Designing a minibinder for a sea squirt glutathione peroxidase

The target is a glutathione peroxidase from Ascidiacea, the sea squirts. Its sequence: MAREVLRVLVLLAPLFGVFSENKHNGFYDYNVKTFDGETVSLKKYIGKVSLVVNVASECGYTDEHYKELTALQNELVQKEQPFTVLAFPCNQFGEQEPHDNHYIQEFASSEYKASFPIFAKIDVRDRDAHPAYEFLRRSTGQEPQWNFWKYLLDGSGNVINEWGPSISVSQVKDEILKAIQKLKNTHAEL

The site is a patch of loops bordered by strand and helix, which a 64-residue minibinder meets with two helices. The starting design: MKLSKKERRKVLEEMLKIIRPIIQELFEKEQEAKKNGDEEAAREYKRQYSEYQKIYISISRLLQ

Predicted complex (target, then binder):
């Protein structure tokens, strides 16, 4: 009995080990959909510090965050820094993102001149959370609690820090710049 | 001691006004601790304002 159970567990371990050891060693190992429904790999962001944010168009935090995310993106990209915002619309918090993906793109572009990637709307918490957000939950021990939950990732897609909506983008900018500098120092040493 | 809907809303709004400055002060303390190299204090301040942020969000949901 115990010996046969152990043999079954050992034989099953490679199957669960494949899922447990998964090919996803960081956030950038996942695929997501663009607002047009095209599947794209996040591997294109390897080598960049990213700020991953779940967004909503009808939240009290929307105006401040979109303005500051846009300003940050424009500044750092114009300075050719290895950085990007990665935005994921989500309707799970107060149903404050009820619109379709095309509306969300147009809203962000026309109201805020957002220049950062905004992907297709996903779930970011609970059973149906996108696998990329499940990675963020596993990395930090918690999932997003509201709109505009921010995760700071290093160049390999590992989580450095996280903040809720009450902490603004401008308040965490110095930590973002520090992560970028650390990445650049690592590259210079290679 | 049953409060009206309007009175309950006012109480919840006052709670948010009390909690928000606490979150901001603890965030500033975390930043100062990091600047001073006190990583243990920084982790504790972040833990504290993270708990207050959960409370803030919960109260905000009751006002929605």
């Amino acid at each position: 009995m115990a010996r046969e159970v152990l043999r079954v567990l050992v034989l099953l371990a490679p199957l669960f080990g494949v899922f447990s050891e998964n090919k996803h060693n960081g956030f950038y190992d996942y695929n997501v959909k663009t607002f047009d429904g095209e599947t794209v790999s996040l591997k294109k962001y390897i080598g960049k510090v990213s700020l991953v944010v779940n967004v909503a168009s009808e939240c009290g935090y929307t105006d401040e965050h979109y303005k500051e995310l846009t300003a940050l993106q424009n500044e750092l990209v114009q300075k050719e820094q290895p950085f990007t915002v990665l935005a994921f619309p989500c309707n799970q918090f107060g149903e404050q993102e009820p619109h379709d993906n095309h509306y969300i793109q147009e809203f962000a572009s026309s109201e805020y001149k957002a220049s950062f990637p905004i992907f297709a709307k996903i779930d970011v918490r609970d059973r149906d959370a996108h696998p990329a957000y499940e990675f963020l939950r596993r990395s930090t021990g918690q999932e997003p609690q509201w709109n505009f939950w921010k995760y700071l990732l290093d160049g390999s897609g590992n989580v450095i820090n996280e903040w809720g909506p009450s902490i603004s983008v401008s308040q965490v900018k110095d930590e973002i710049l520090k992560a970028i500098q650390k990445l650049k120092n690592t590259h210079a040493e290679l | 001691m049953k409060l009206s809907k309007k009175e309950r809303r006012k109480v919840l709004e006052e709670m948010l006004k009390i909690i928000r400055p606490i979150i901001q002060e603890l965030f500033e303390k975390e930043q100062e601790a990091k600047k001073n190299g006190d990583e243990e204090a920084a982790r504790e301040y972040k833990r504290q304002y993270s708990e207050y942020q959960k409370i803030y969000i919960s109260i905000s949901r009751l006002l929605q």

Every structure and outcome here is computed rather than measured, with each effect reflecting how a predicted interface is rated. Each trial makes one or more swaps in the current lead, the best design so far.

1. Q: Binder K46, on helix 2, hydrogen bonds to the target's N161 and the backbone of E162. What does K46E do? A: The modelled interface deteriorates, and the starting design stays. No reliable pose emerges, probably because glutamate cannot donate hydrogen bonds as lysine does and brings negative charge toward E162.

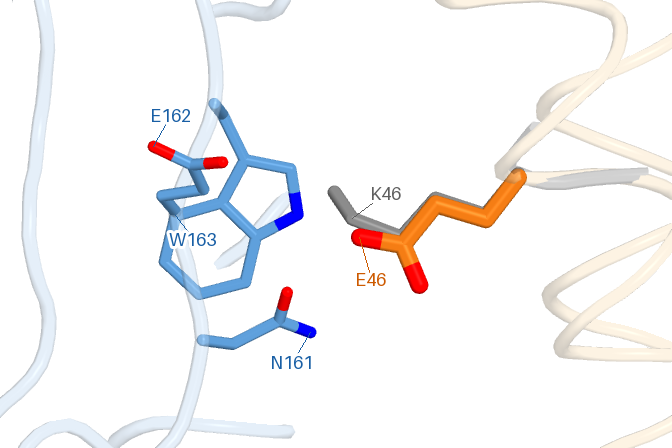
K46E overlaid on the earlier pose near target N161, E162 and W163, with the old side chain gray, the new one orange and target residues blue. These views use one predicted model apiece and draw its polar contacts as dashes; the text goes by what most predictions agree on, which may be fewer bonds.

2. Q: On helix 2, binder Q53 rests against target G164, while binder K54 grazes target Q142. What comes of Q53E/K54M? A: The modelled interface improves greatly, making this the current lead. E53 packs against G164 and S166 and hydrogen bonds to the serine's backbone and side chain. M54 settles on target Q145, while binder F27 loses target V172. A carboxylate plausibly suits the loop's hydrogen bond donors, though this trial cannot separate the swaps.

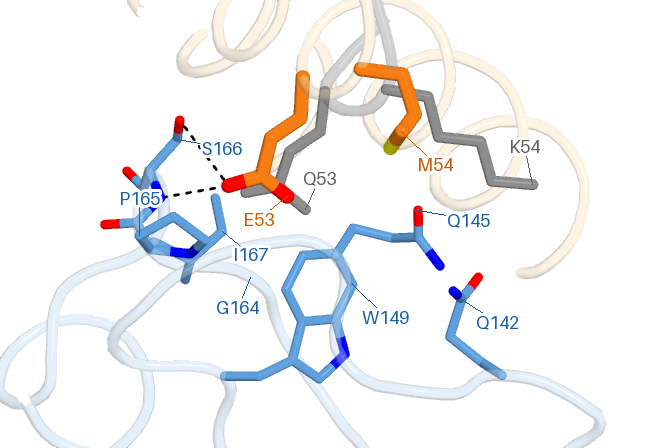
Q53E/K54M with target Q142, Q145, G164 and S166.

3. Q: Binder E53 now holds target G164 and S166, and binder R61 lies against target W146. How does E53F/R61V fare? A: The modelled interface deteriorates sharply, so both swaps are dropped. The binder cannot be placed with confidence. Phenylalanine's inability to bond to S166 is a likely cause, but R61V could contribute.

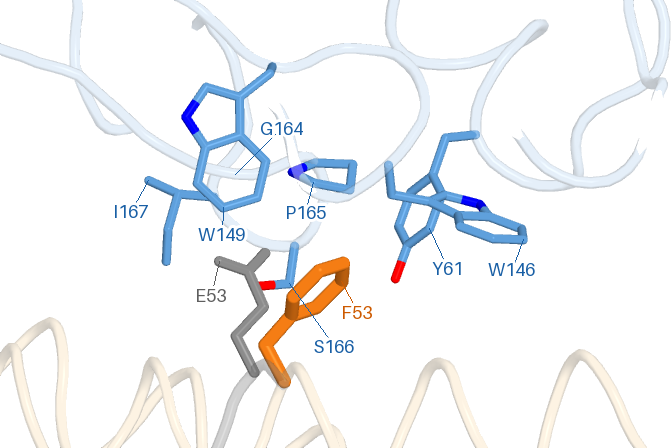
E53F with target Y61, W146, W149 and the G164 to I167 loop.

4. Q: Binder I23, on helix 1, touches target S166, and binder I57, on helix 2, touches target Q145 and W146. What about I23Q/I57F? A: The modelled interface deteriorates, and neither is kept. Q23 finds no lasting contact. F57 adds target W149 and P165, and binder R20 and F27 gain packing, but E53 loses G164 and its hydrogen bonds to S166. Extra packing apparently fails to repay those losses.

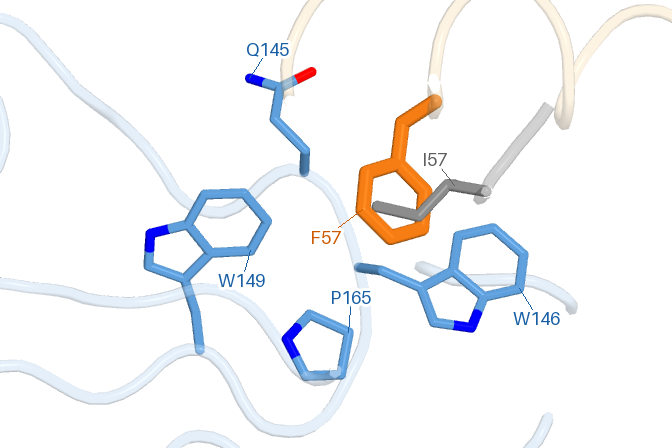
I57F with target Q145, W146, W149 and P165.

5. Q: What if E53V puts a small hydrophobic side chain where the binder meets target G164 and S166? A: A large deterioration of the modelled interface rules it out. The binder adopts a different pose, with V53 against target Y61 and W146, suggesting that glutamate's hydrogen bonds help set its orientation.

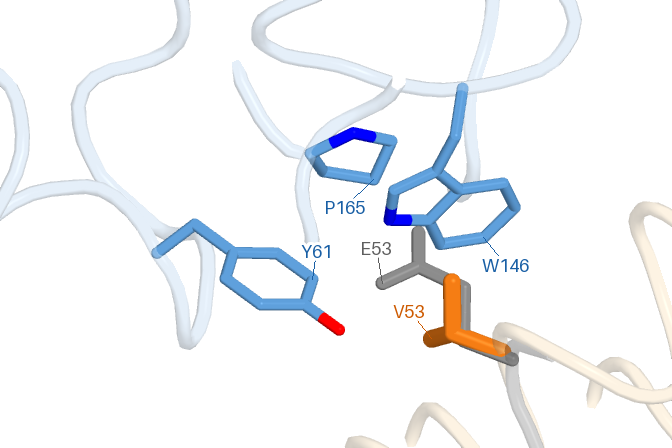
E53V near target Y61, W146 and P165, with the old binder overlaid on the new pose.

6. Q: Binder Q24, on helix 1, hydrogen bonds to target Q171 and the S166 backbone. What follows from Q24E? A: The modelled interface deteriorates, so Q24 stays. E24 only brushes Q171, although binder Y56 gains packing with target Y61. Glutamine's amide can donate hydrogen bonds, which this spot seems to need.

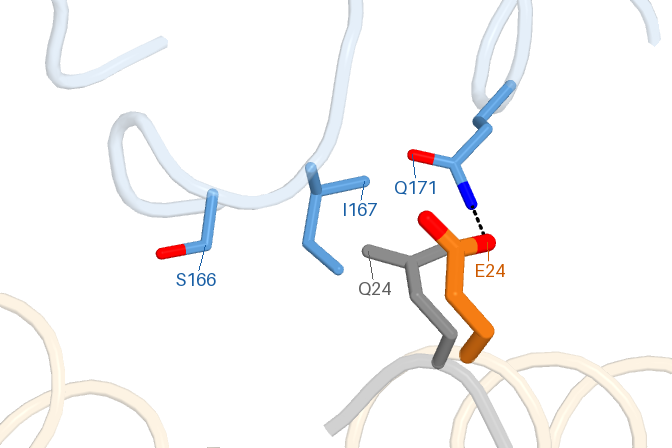
Q24E with target S166, I167 and Q171.

7. Q: E53T offers a hydroxyl in place of the binder carboxylate bonded to target S166. What happens? A: The modelled interface deteriorates badly, and the swap is discarded. T53 merely skims target W149, P165 and S166, while binder F27 regains target V172. Threonine is probably too short to reproduce the bonds.

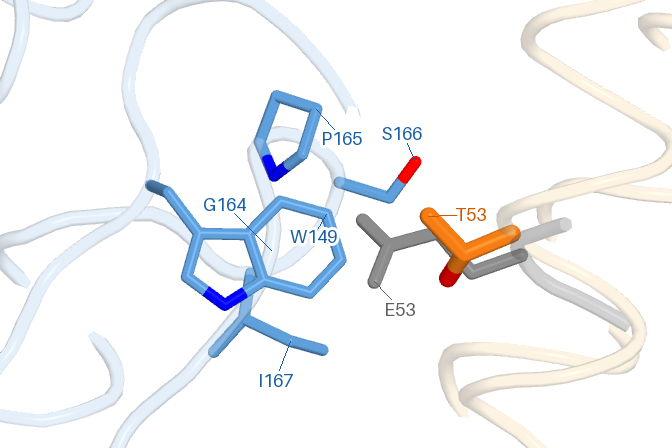
E53T with target W149, P165 and S166.

8. Q: How does E53F fare alone, replacing the binder's link to target G164 and S166 while R61 stays? A: The modelled interface again deteriorates steeply, and E53 remains. There is no dependable pose, so this swap suffices for a loss like that in trial 3, presumably because a bulky ring cannot replace the polar bonds.

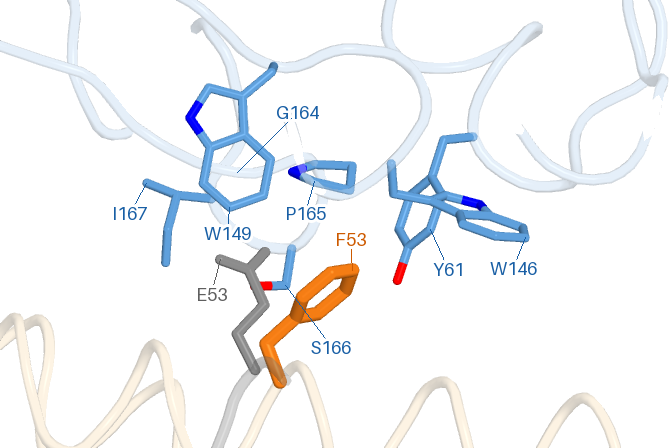
E53F with target Y61, W146, G164 and S166.

9. Q: What does the shorter, neutral amide of E53N do at the binder's contact with target G164 and S166? A: It causes a large deterioration of the modelled interface and is dropped. The pose is uncertain, but polarity alone seems insufficient without glutamate's reach or charge.

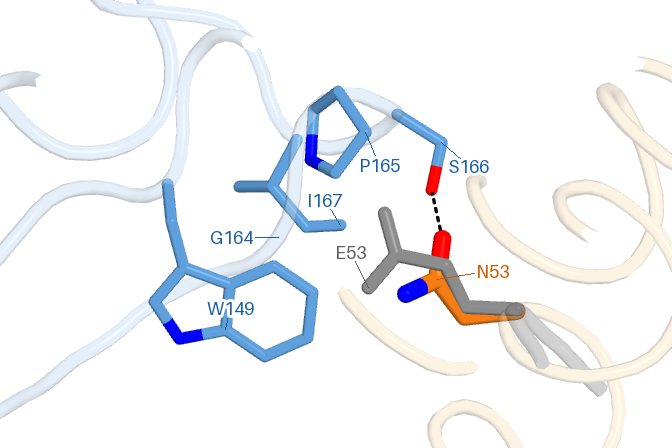
E53N with target W149 and the G164 to I167 loop.

10. Q: On helix 1, binder I23 meets target S166, and binder F27 lies against target I167 and Q171. What is the effect of I23L/F27L? A: The modelled interface deteriorates severely, leaving the current lead in place. No trustworthy pose results. Both positions remain hydrophobic, so shape probably matters, though either swap could be responsible.

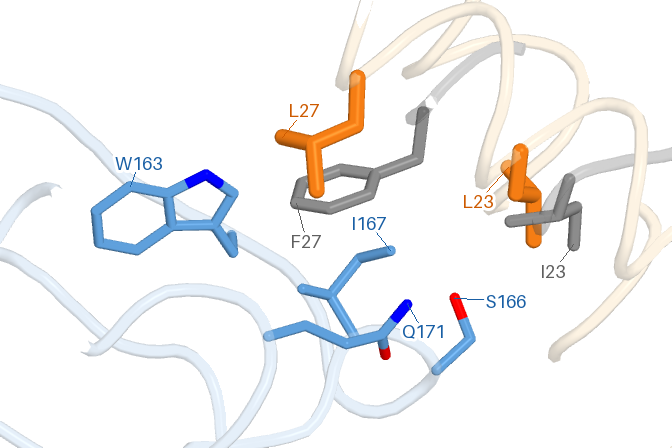
I23L/F27L with target W163, S166, I167 and Q171.

11. Q: E53R reverses the binder's charge beside target G164 and S166. With what result? A: The modelled interface deteriorates greatly, and arginine is rejected. The binder has no clear placement. A long hydrogen bond donor likely fits poorly where glutamate served as an acceptor.

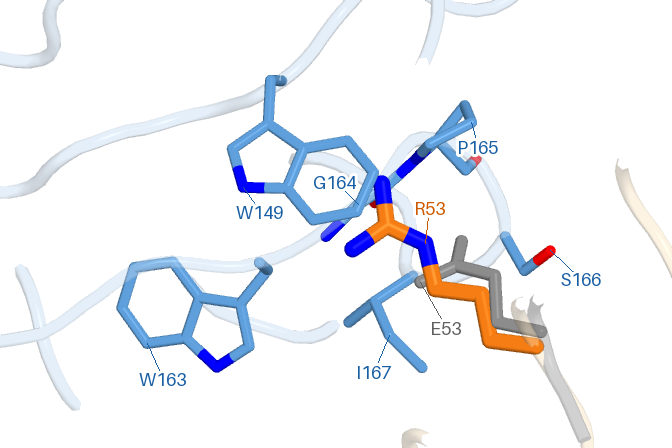
E53R overlaid on the earlier pose near target W149, G164 and S166.

12. Q: And E53K, which brings a slimmer positive side chain to the same contact with target G164 and S166? A: Here too the modelled interface deteriorates heavily, so glutamate stays. The pose is unresolved, but lysine presumably shares arginine's inability to accept bonds from S166.

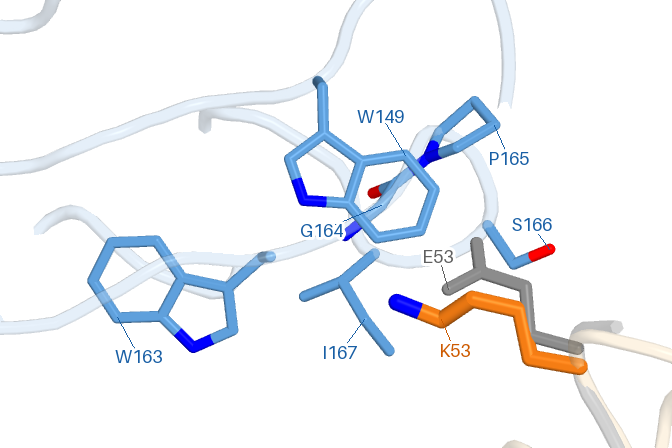
E53K overlaid on the earlier pose near target W149, G164 and S166.

13. Q: Binder I23 rests on target S166, and binder R61 on target W146. What does I23N/R61L change? A: The modelled interface deteriorates, and the pair is set aside. Yet N23 hydrogen bonds to S166, L61 keeps W146, binder F27 gains target W163 and V172, and binder E30 bonds to target N161. These contacts do not explain the decline.

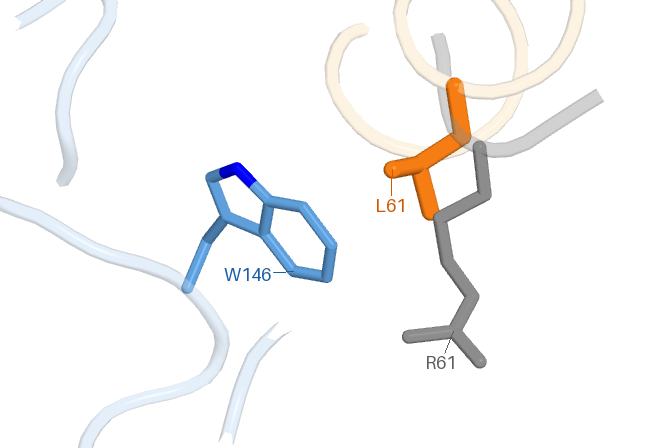
R61L with target W146.

14. Q: Binder R20, on helix 1, only just reaches target E64. How does R20H fare? A: The modelled interface is essentially unchanged, and R20 is retained. H20 lightly brushes target S166, so neither side chain appears to contribute much.

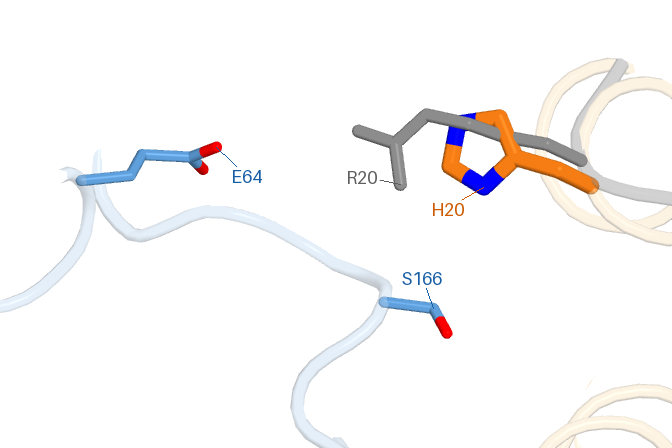
R20H with target E64 and S166.

15. Q: Binder Y56, on helix 2, makes glancing contact with target Y61 and S166. What does Y56E bring? A: The modelled interface improves, and this becomes the current lead. E56 hydrogen bonds to both residues, whose hydroxyls likely make good partners for a carboxylate.

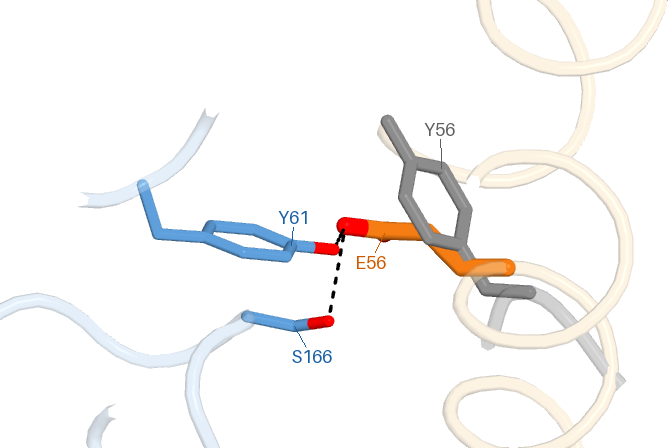
Y56E with target Y61 and S166.

16. Q: One turn along, binder S60 scarcely reaches target Y61. What happens with S60V? A: The swap improves the modelled interface and joins the current lead. V60 nestles against target Y61 and W146, and binder I57 regains target Q145. Valine's methyl groups probably suit these aromatic rings better than serine's hydroxyl.

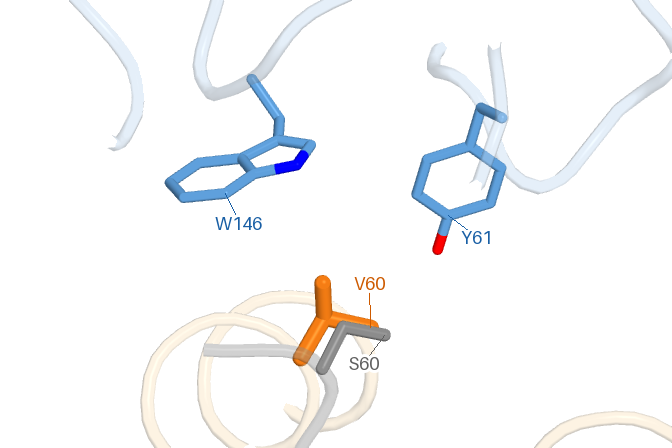
S60V with target Y61 and W146.

The best design overall carries Q53E/K54M/Y56E/S60V, and its modelled interface is confident and greatly improved over the start. Its sequence: MKLSKKERRKVLEEMLKIIRPIIQELFEKEQEAKKNGDEEAAREYKRQYSEYEMIEISIVRLLQ

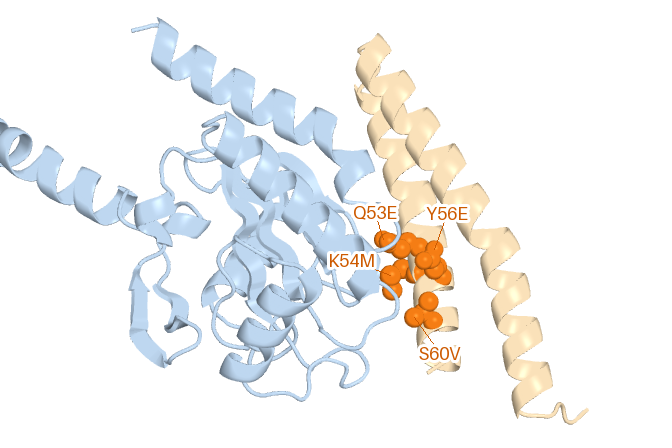
The final complex, with the target pale blue, the binder pale orange and side chains that differ from the start as orange spheres.

The predictions favor a binder that surrounds target S166 with hydrogen bond partners: glutamate at 53 above all, glutamine at 24, and glutamate at 56, which also reaches target Y61. Beside these, they favor hydrophobic packing, with binder V60 on target Y61 and W146, and binder I57 on target Q145, W146 and P165. Binder I23, F27, Y49, M54 and R61 add packing, though, like I57, none was tested alone. Lysine is preferred over glutamate at binder position 46, facing target N161 and E162, and the untested binder K34 forms a salt bridge with target E175.

The predictions argue against hydrophobic, shorter or positive side chains at binder position 53, glutamate at 24 or 46, and paired leucines at 23 and 27. They also caution against gaining packing at the cost of the hydrogen bonds to target S166.